The target is a bacterial BLUF domain-containing protein.

Target sequence: MKRIRYISSFAKPMTQADIQNIAEQAQQYNKEHGITGMLVASGTLFFQIIEGPEGTIDSLYSNIERDPRHTNVLLLSSESGDIDRICPDWSMHKIDLSLMEQEKVAPIKVLLQMVFTQSQLVENAINALERYAWGEFISIDATE

Starting minibinder sequence: LSPEMQAVADWGEEFDAKQARRGIPHMPVAQMTPEERLIAAMDLLADLIREEEREDRRNGGHHHHRLLLQ

Predicted structure:
């Protein structure tokens, strides 16, 4: 048994229909493969829990990383072994935070955005350092 | 703290109180990383929705979300 939790992002905010379509595709796949899960939507961000057989979860996550609809995928946790399901009755349970009492879900929305933003800042900094190192190297060769 | 970070801190205190009332031991939220807080919040959300759905089935199938960290 394996469980992962991850954040993914899209280029634009999701409509209710977009969220429903994503959830329905996941529900179909998950039923066929013994997977259960939950999908939480907030603006352009999705948080997902998926759980099932380890090889099946590994294959699914690999497909998610390659799927052009999921533009920035951040793995938060991975657990395996003799673990109980969090979502045992749900092929994929859909929750849209925009439809809940906003005062009560606001801290969750902030946490989701903060965790994602922090990971993107680190990625951007690493990429900038790599470009600087290459730019410095090329400049030295060209002039000296 | 910013208003947003104060709201997260207040939620953390309510989370700790809620888990204490449920008899569930855990690391205090103030000691968690942002990732750990998010995971804890989402796992609790799943549990509360499941409890609400079981209650709704017993009570004639009213689908009403009371799921809030209140």
């Amino acid at each position: 048994m394996k469980r992962i939790r991850y954040i993914s992002s899209f280029a634009k905010p999701m409509t209710q229909a977009d969220i429903q379509n994503i959830a329905e595709q996941a529900q179909q796949y998950n039923k066929e493969h013994g997977i259960t899960g939950m999908l939480v939507a907030s603006g352009t961000l999705f948080f997902q829990i998926i759980e099932g057989p380890e090889g099946t979860i590994d294959s699914l996550y690999s497909n998610i990383e390659r799927d052009p609809r999921h533009t920035n995928v951040l793995l938060l946790s991975s657990e395996s072994g003799d673990i109980d399901r969090i979502c045992p009755d749900w092929s994929m349970h859909k929750i849209d935070l925009s439809l809940m009492e906003q005062e009560k879900v606001a801290p969750i929305k902030v946490l989701l955005q903060m965790v994602f933003t922090q990971s993107q800042l680190v990625e951007n900094a690493i990429n900038a350092l790599e470009r600087y190192a290459w730019g410095e190297f090329i400049s030295i060769d060209a002039t000296e | 703290l910013s208003p947003e970070m104060q709201a997260v801190a207040d939620w953390g205190e309510e989370f700790d109180a809620k888990q204490a009332r449920r008899g569930i031991p855990h690391m205090p939220v103030a000691q968690m990383t942002p990732e750990e807080r998010l995971i804890a919040a989402m796992d609790l959300l799943a549990d509360l929705i499941r409890e609400e759905e079981r209650e709704d089935r017993r009570n004639g199938g009213h689908h009403h979300h009371r799921l809030l960290l209140q």

All structures and outcomes described here are computed predictions, and none has been measured experimentally.

The starting design serves as the template until a mutant improves on it. The first mutant carries I39→A in binder helix 2, where the isoleucine rests against target R5. Predicted binding is reduced. Alanine hardly reaches R5, and binder P34 loses target M114, although binder L38 gains target I7. The larger side chain probably supplies packing that a methyl group cannot.

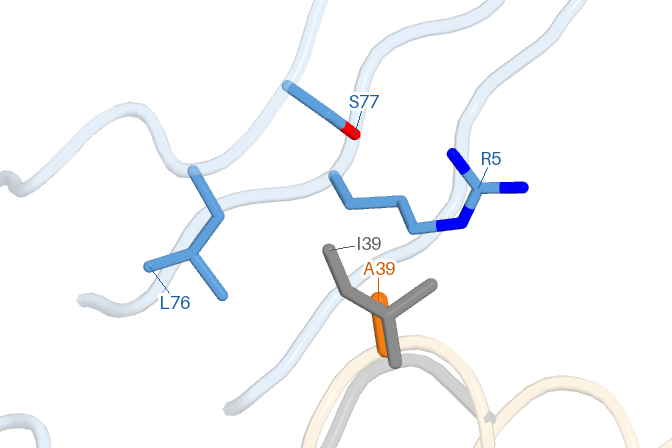
I39→A beside target R5, L76 and S77, with the old side chain gray, the new one orange and target residues blue. Each close-up shows one of several predicted models, with close polar atoms joined by dashes; only those that persist from model to model count as bonds in the text.

The next mutant combines E4→L, M42→N and L68→I. In the template, E4 touches target V110, M42 lies against target V40, F47 and I108, and L68 meets target K104. Predicted affinity decreases sharply, and no reliable complex emerges. A polar amide among the hydrophobic neighbors of M42 is a plausible cause, but the replacements are not separated.

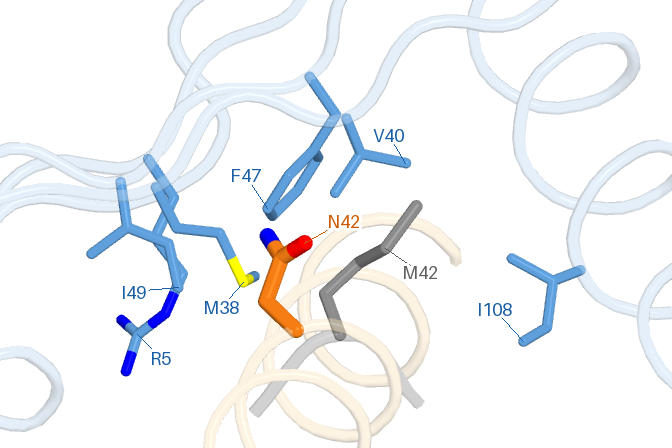
M42→N overlaid on the template's pose, near target V40, F47 and I108.

E53→A replaces a helix 2 glutamate that hydrogen-bonds to target W90 and lies against it. The change is computed to be unfavorable. Alanine keeps no persistent target contact, suggesting that the reach and hydrogen-bonding ability of glutamate help secure this end of the helix.

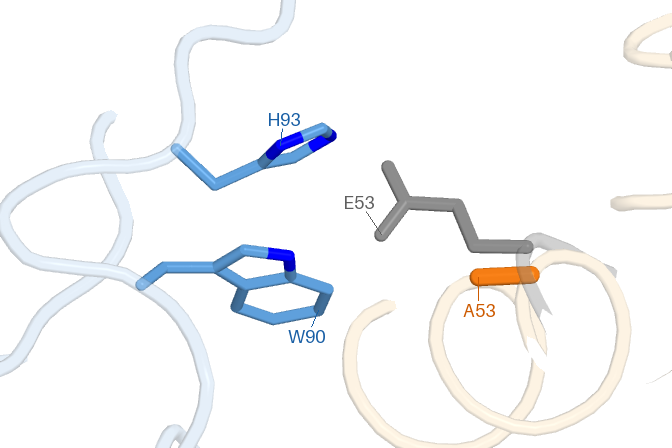
E53→A with target W90 and H93.

L45→W enlarges a helix 2 residue that contacts target I95. The predicted effect is negative. Tryptophan keeps I95 and adds target L97, M100 and I108, while binder A7 gains target P107. These added contacts do not explain the result.

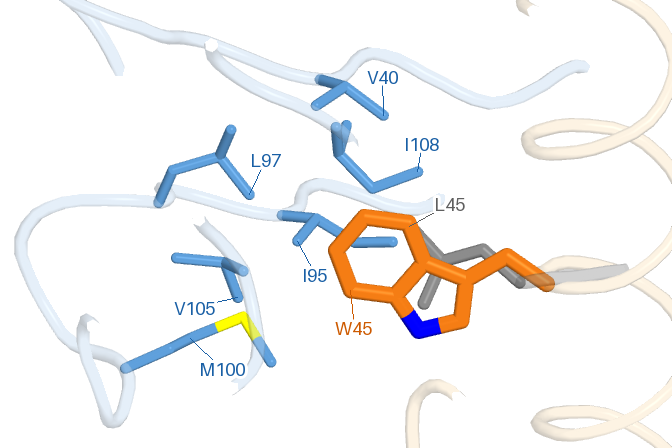
L45→W among target I95, L97, M100 and I108.

L38→E, L45→G and A46→L are made together in helix 2. L38 sits among target F47, L111, L112 and V115, while L45 touches target I95 and A46 touches target M38. Predicted binding is greatly reduced, and the binder cannot be placed with confidence. Burying a carboxylate at position 38 is probably costly, and glycine may destabilize the helix, but no single replacement can be blamed.

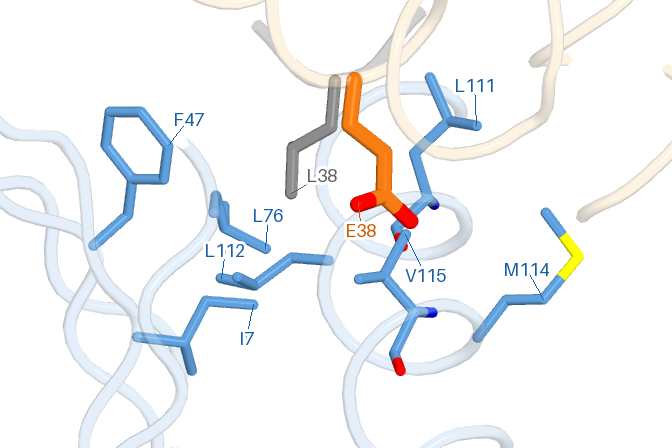
L38→E overlaid on the template's pose, near target F47, L111, L112 and V115.

Another helix 2 mutant carries M42→K, L45→M and E53→V. M42 contacts target V40, F47 and I108, L45 contacts target I95, and E53 hydrogen-bonds to target W90. The combination is computed to be strongly unfavorable and gives no dependable binding geometry. Lysine would bring a charge to a nonpolar patch, and the valine side chain cannot hydrogen-bond, so both may contribute.

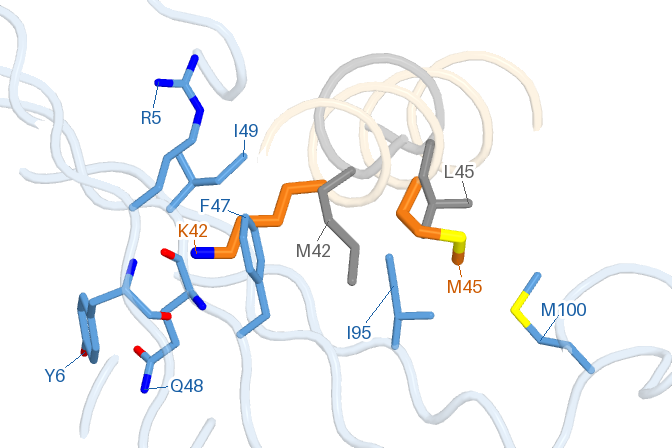
M42→K and L45→M overlaid on the template's pose, near target R5, F47, I95 and M100.

R37→K exchanges one basic residue for another where helix 2 meets target L111. Predicted affinity increases, and this mutant becomes the template. Lysine keeps the L111 contact, while binder I49 loses target H93. The contacts offer no clear reason for the gain.

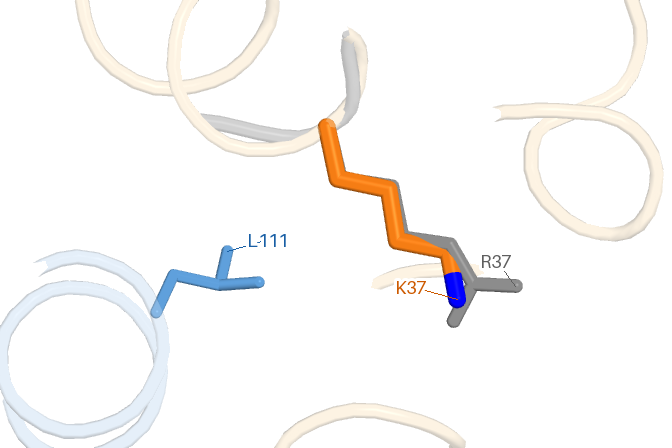
R37→K beside target L111.

In the binder's C-terminal tail, L68→K replaces a leucine lying against target K104. Predicted binding is essentially unchanged, so the template is kept. The new lysine only grazes target M100, and binder I49 regains target H93. The leucine's contact appears to be dispensable.

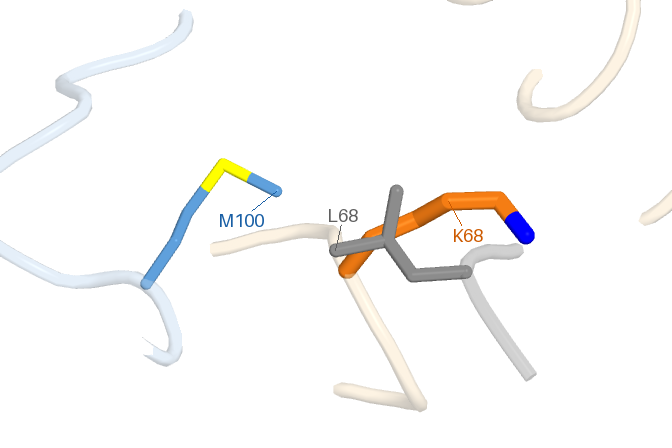
L68→K near target M100, with the template overlaid on the mutant's pose.

V8→I lengthens a helix 1 side chain that touches target P107, V110 and L111. The predicted effect is neutral, and the replacement is not retained. Isoleucine meets the same residues, while binder I49 and H65 pick up target H93 and M100, respectively. Either branched hydrophobic residue seems to suit this surface.

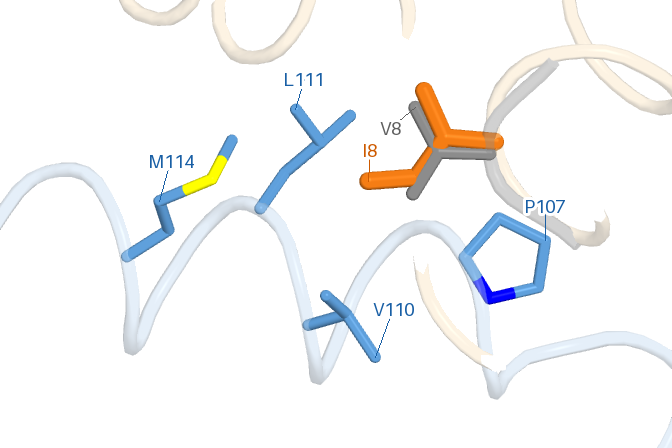
V8→I with target P107, V110, L111 and M114.

The next mutant joins V8→A, M42→F and I49→V. V8 contacts target P107, V110 and L111, M42 contacts target V40, F47 and I108, and binder I49 contacts target W90 and I95. Predicted affinity decreases steeply, leaving no trustworthy model of the complex. A rigid ring may fit poorly in place of flexible methionine, and the smaller residues may give up packing, but these effects cannot be told apart.

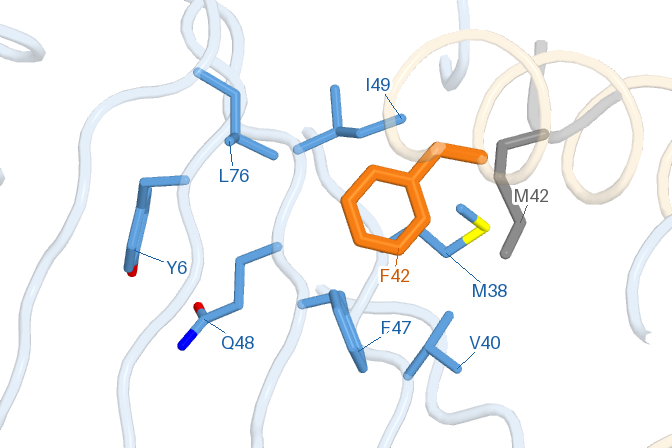
M42→F near target M38, V40 and F47.

K37→L, M42→Y and L68→Q alter residues that meet target L111, the patch around target F47, and target K104, respectively. The predicted effect is strongly negative, and the binder's position becomes uncertain. Since position 68 tolerates lysine, glutamine there is a less likely cause. Every mutant lacking M42 so far has fared similarly, which casts suspicion on the tyrosine without isolating it.

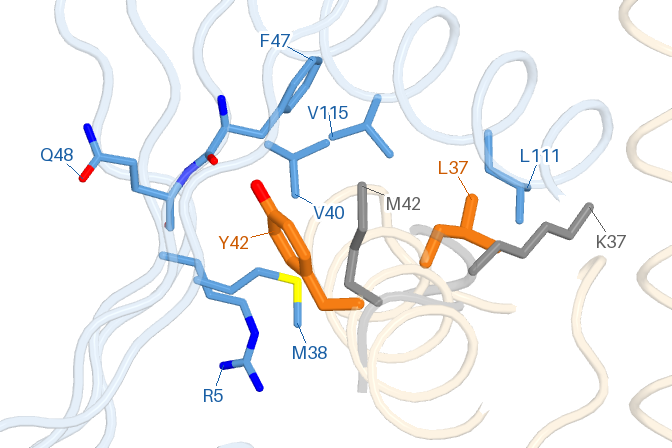
M42→Y and K37→L with target V40, F47, L111 and V115.

D43→Y replaces the helix 2 aspartate that forms a salt bridge with target R5. Predicted binding is severely reduced, and no reliable pose remains. Tyrosine is uncharged and much larger, so loss of the ion pair, crowding, or both are likely responsible.

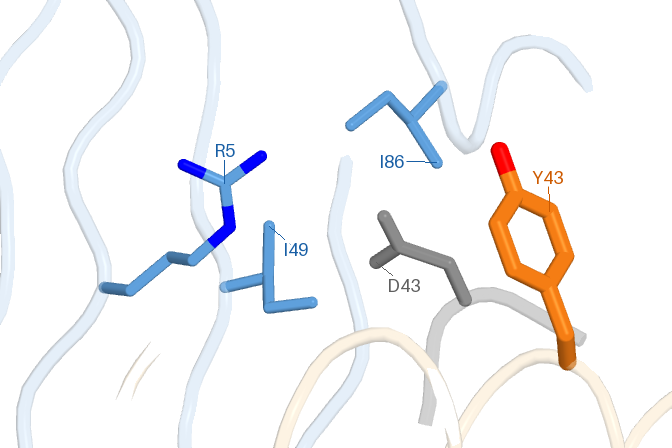
D43→Y beside target R5, I49 and I86.

In helix 1, A7→H replaces an alanine that only brushes target P107. The change is computed to be highly unfavorable, with no confidently placed complex. So slight an original contact does not explain the size of the effect, although the polar, rigid imidazole may be hard to accommodate here.

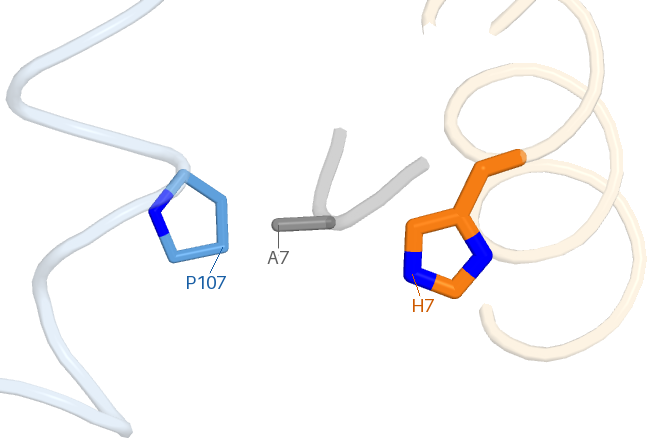
A7→H overlaid on the template's pose, beside target P107.

L69→D puts an acidic residue in the tail, where leucine contacts target K104. Predicted affinity stays about level, and the template stands. Aspartate makes no lasting target contact, while binder I49 recovers target H93. As at position 68, the tail side chain seems to contribute little.

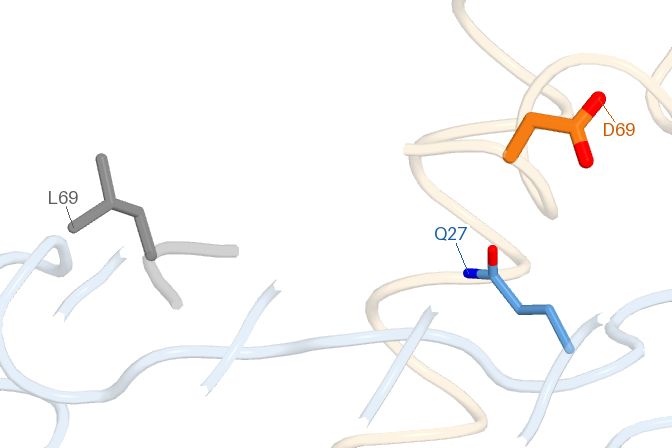
L69→D and target Q27, with the template overlaid on the mutant's pose.

A7→L returns to the helix 1 alanine at the edge of target P107. Predicted binding is improved, and the replacement joins R37→K in the template. Leucine lightly touches target A106 and P107. Binder I39 and I49 gain target L76 and H93, respectively, while binder V8 loses P107. The contrast with histidine suggests that aliphatic character or shape matters more than size, perhaps through a small shift in how the helices sit.

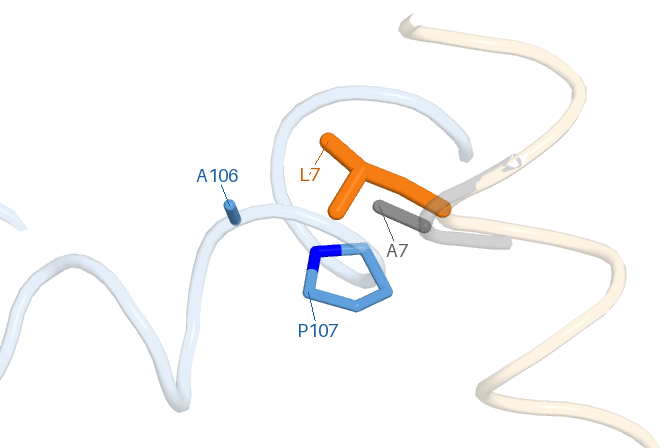
A7→L with target A106 and P107.

L45→Q places a polar side chain where leucine touches target I95. Predicted binding is about the same, and the template keeps leucine. Glutamine has no stable target contact, while binder W11 gains target I108. Together with the tryptophan result, this suggests that more contact at position 45 does not in itself raise predicted affinity.

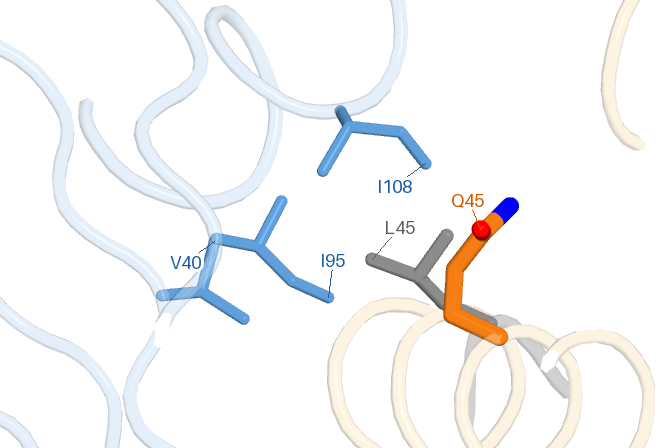
L45→Q near target V40, I95 and I108.

A41→M extends a helix 2 alanine that scarcely reaches target I108 and L111. Predicted affinity decreases. Methionine settles against target P107, I108 and L111, but binder W11 loses L111. The longer side chain may compete with W11 for the same surface.

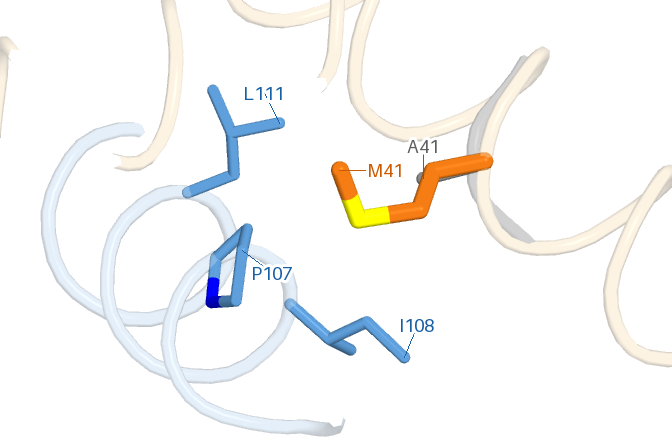
A41→M with target P107, I108 and L111.

P34→L, E35→R and L44→D are combined in helix 2. P34 touches target M114, E35 touches target V115, and L44 has no consistent target contact. The predicted effect is positive, and all three enter the template. L34 keeps M114, and D44 stays clear of the target. R35 hydrogen-bonds to the backbone of target L75 and lies against target L76. Elsewhere, binder L45 gains target I108, while binder L67 meets target M100 and forms a backbone-to-backbone hydrogen bond with target E101. Arginine's reach to the target strand is a plausible source of the gain, though its share is not isolated.

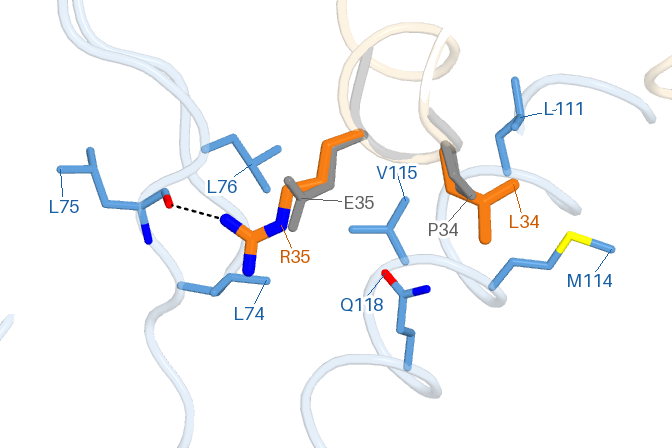
P34→L and E35→R with target L75, L76, M114 and V115.

Another mutant combines V8→I, A41→M and L45→F. V8 contacts target V110 and L111, A41 skims target I108 and L111, and L45 contacts target I95 and I108. Predicted binding is roughly unchanged, and the template is retained. I8 meets target P107 and L111, M41 meets those and I108, and F45 spreads over target V40, I95, L97, M100 and I108. Binder L34 gains L111, but binder W11 loses it, binder I49 loses target H93, and the tail's hydrogen bond to target E101 disappears. Gains and losses may cancel, with the accompanying replacements or the newer template offsetting the earlier cost of A41→M.

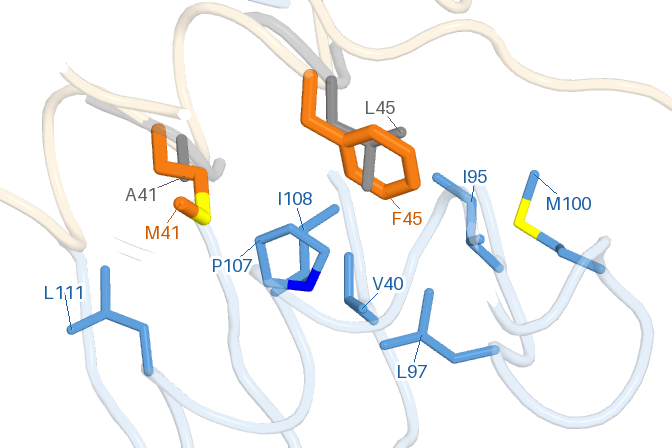
L45→F and A41→M among target V40, I95, M100, P107, I108 and L111.

The best design carries A7→L, P34→L, E35→R, R37→K and L44→D. Its predicted binding is greatly improved over the start, and its interface is modelled with confidence.

Final sequence: LSPEMQLVADWGEEFDAKQARRGIPHMPVAQMTLREKLIAAMDDLADLIREEEREDRRNGGHHHHRLLLQ

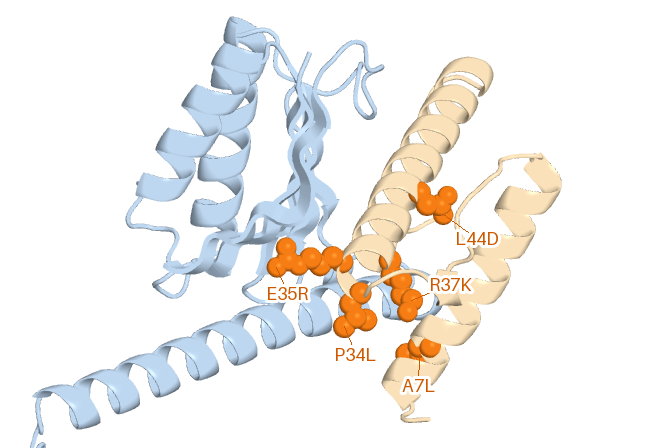
The whole final complex, with the target pale blue, the binder pale orange and side chains that differ from the start as orange spheres.

The predictions favor a binder whose helix 2 presents a hydrophobic face to the target. L38 sits against target F47, L111, L112 and V115, M42 against target V40, F47 and I108, A46 against target M38, and binder I49 against target W90, H93 and I95. Keeping these residues is the safer course, although they are only ever replaced in combinations. Beside them, isoleucine is preferred to alanine at position 39. Polar contacts border this face, and single replacements support keeping both the salt bridge from D43 to target R5 and the hydrogen bond from E53 to target W90. Binder R50 also pairs with target D89 in the final model. Lysine is preferred to arginine at position 37, and L34, R35 and D44 are favored as a set.

On helix 1, the predictions favor leucine at position 7 and accept valine or isoleucine at position 8, with W11 lying against target P107 and L111. Binder positions 45, 68 and 69 each tolerate a polar or charged replacement. The predictions argue against histidine at position 7, tyrosine at 43, tryptophan at 45 and methionine alone at 41. Less certainly, they also disfavor a charge at 38 and polar, charged or aromatic residues at 42.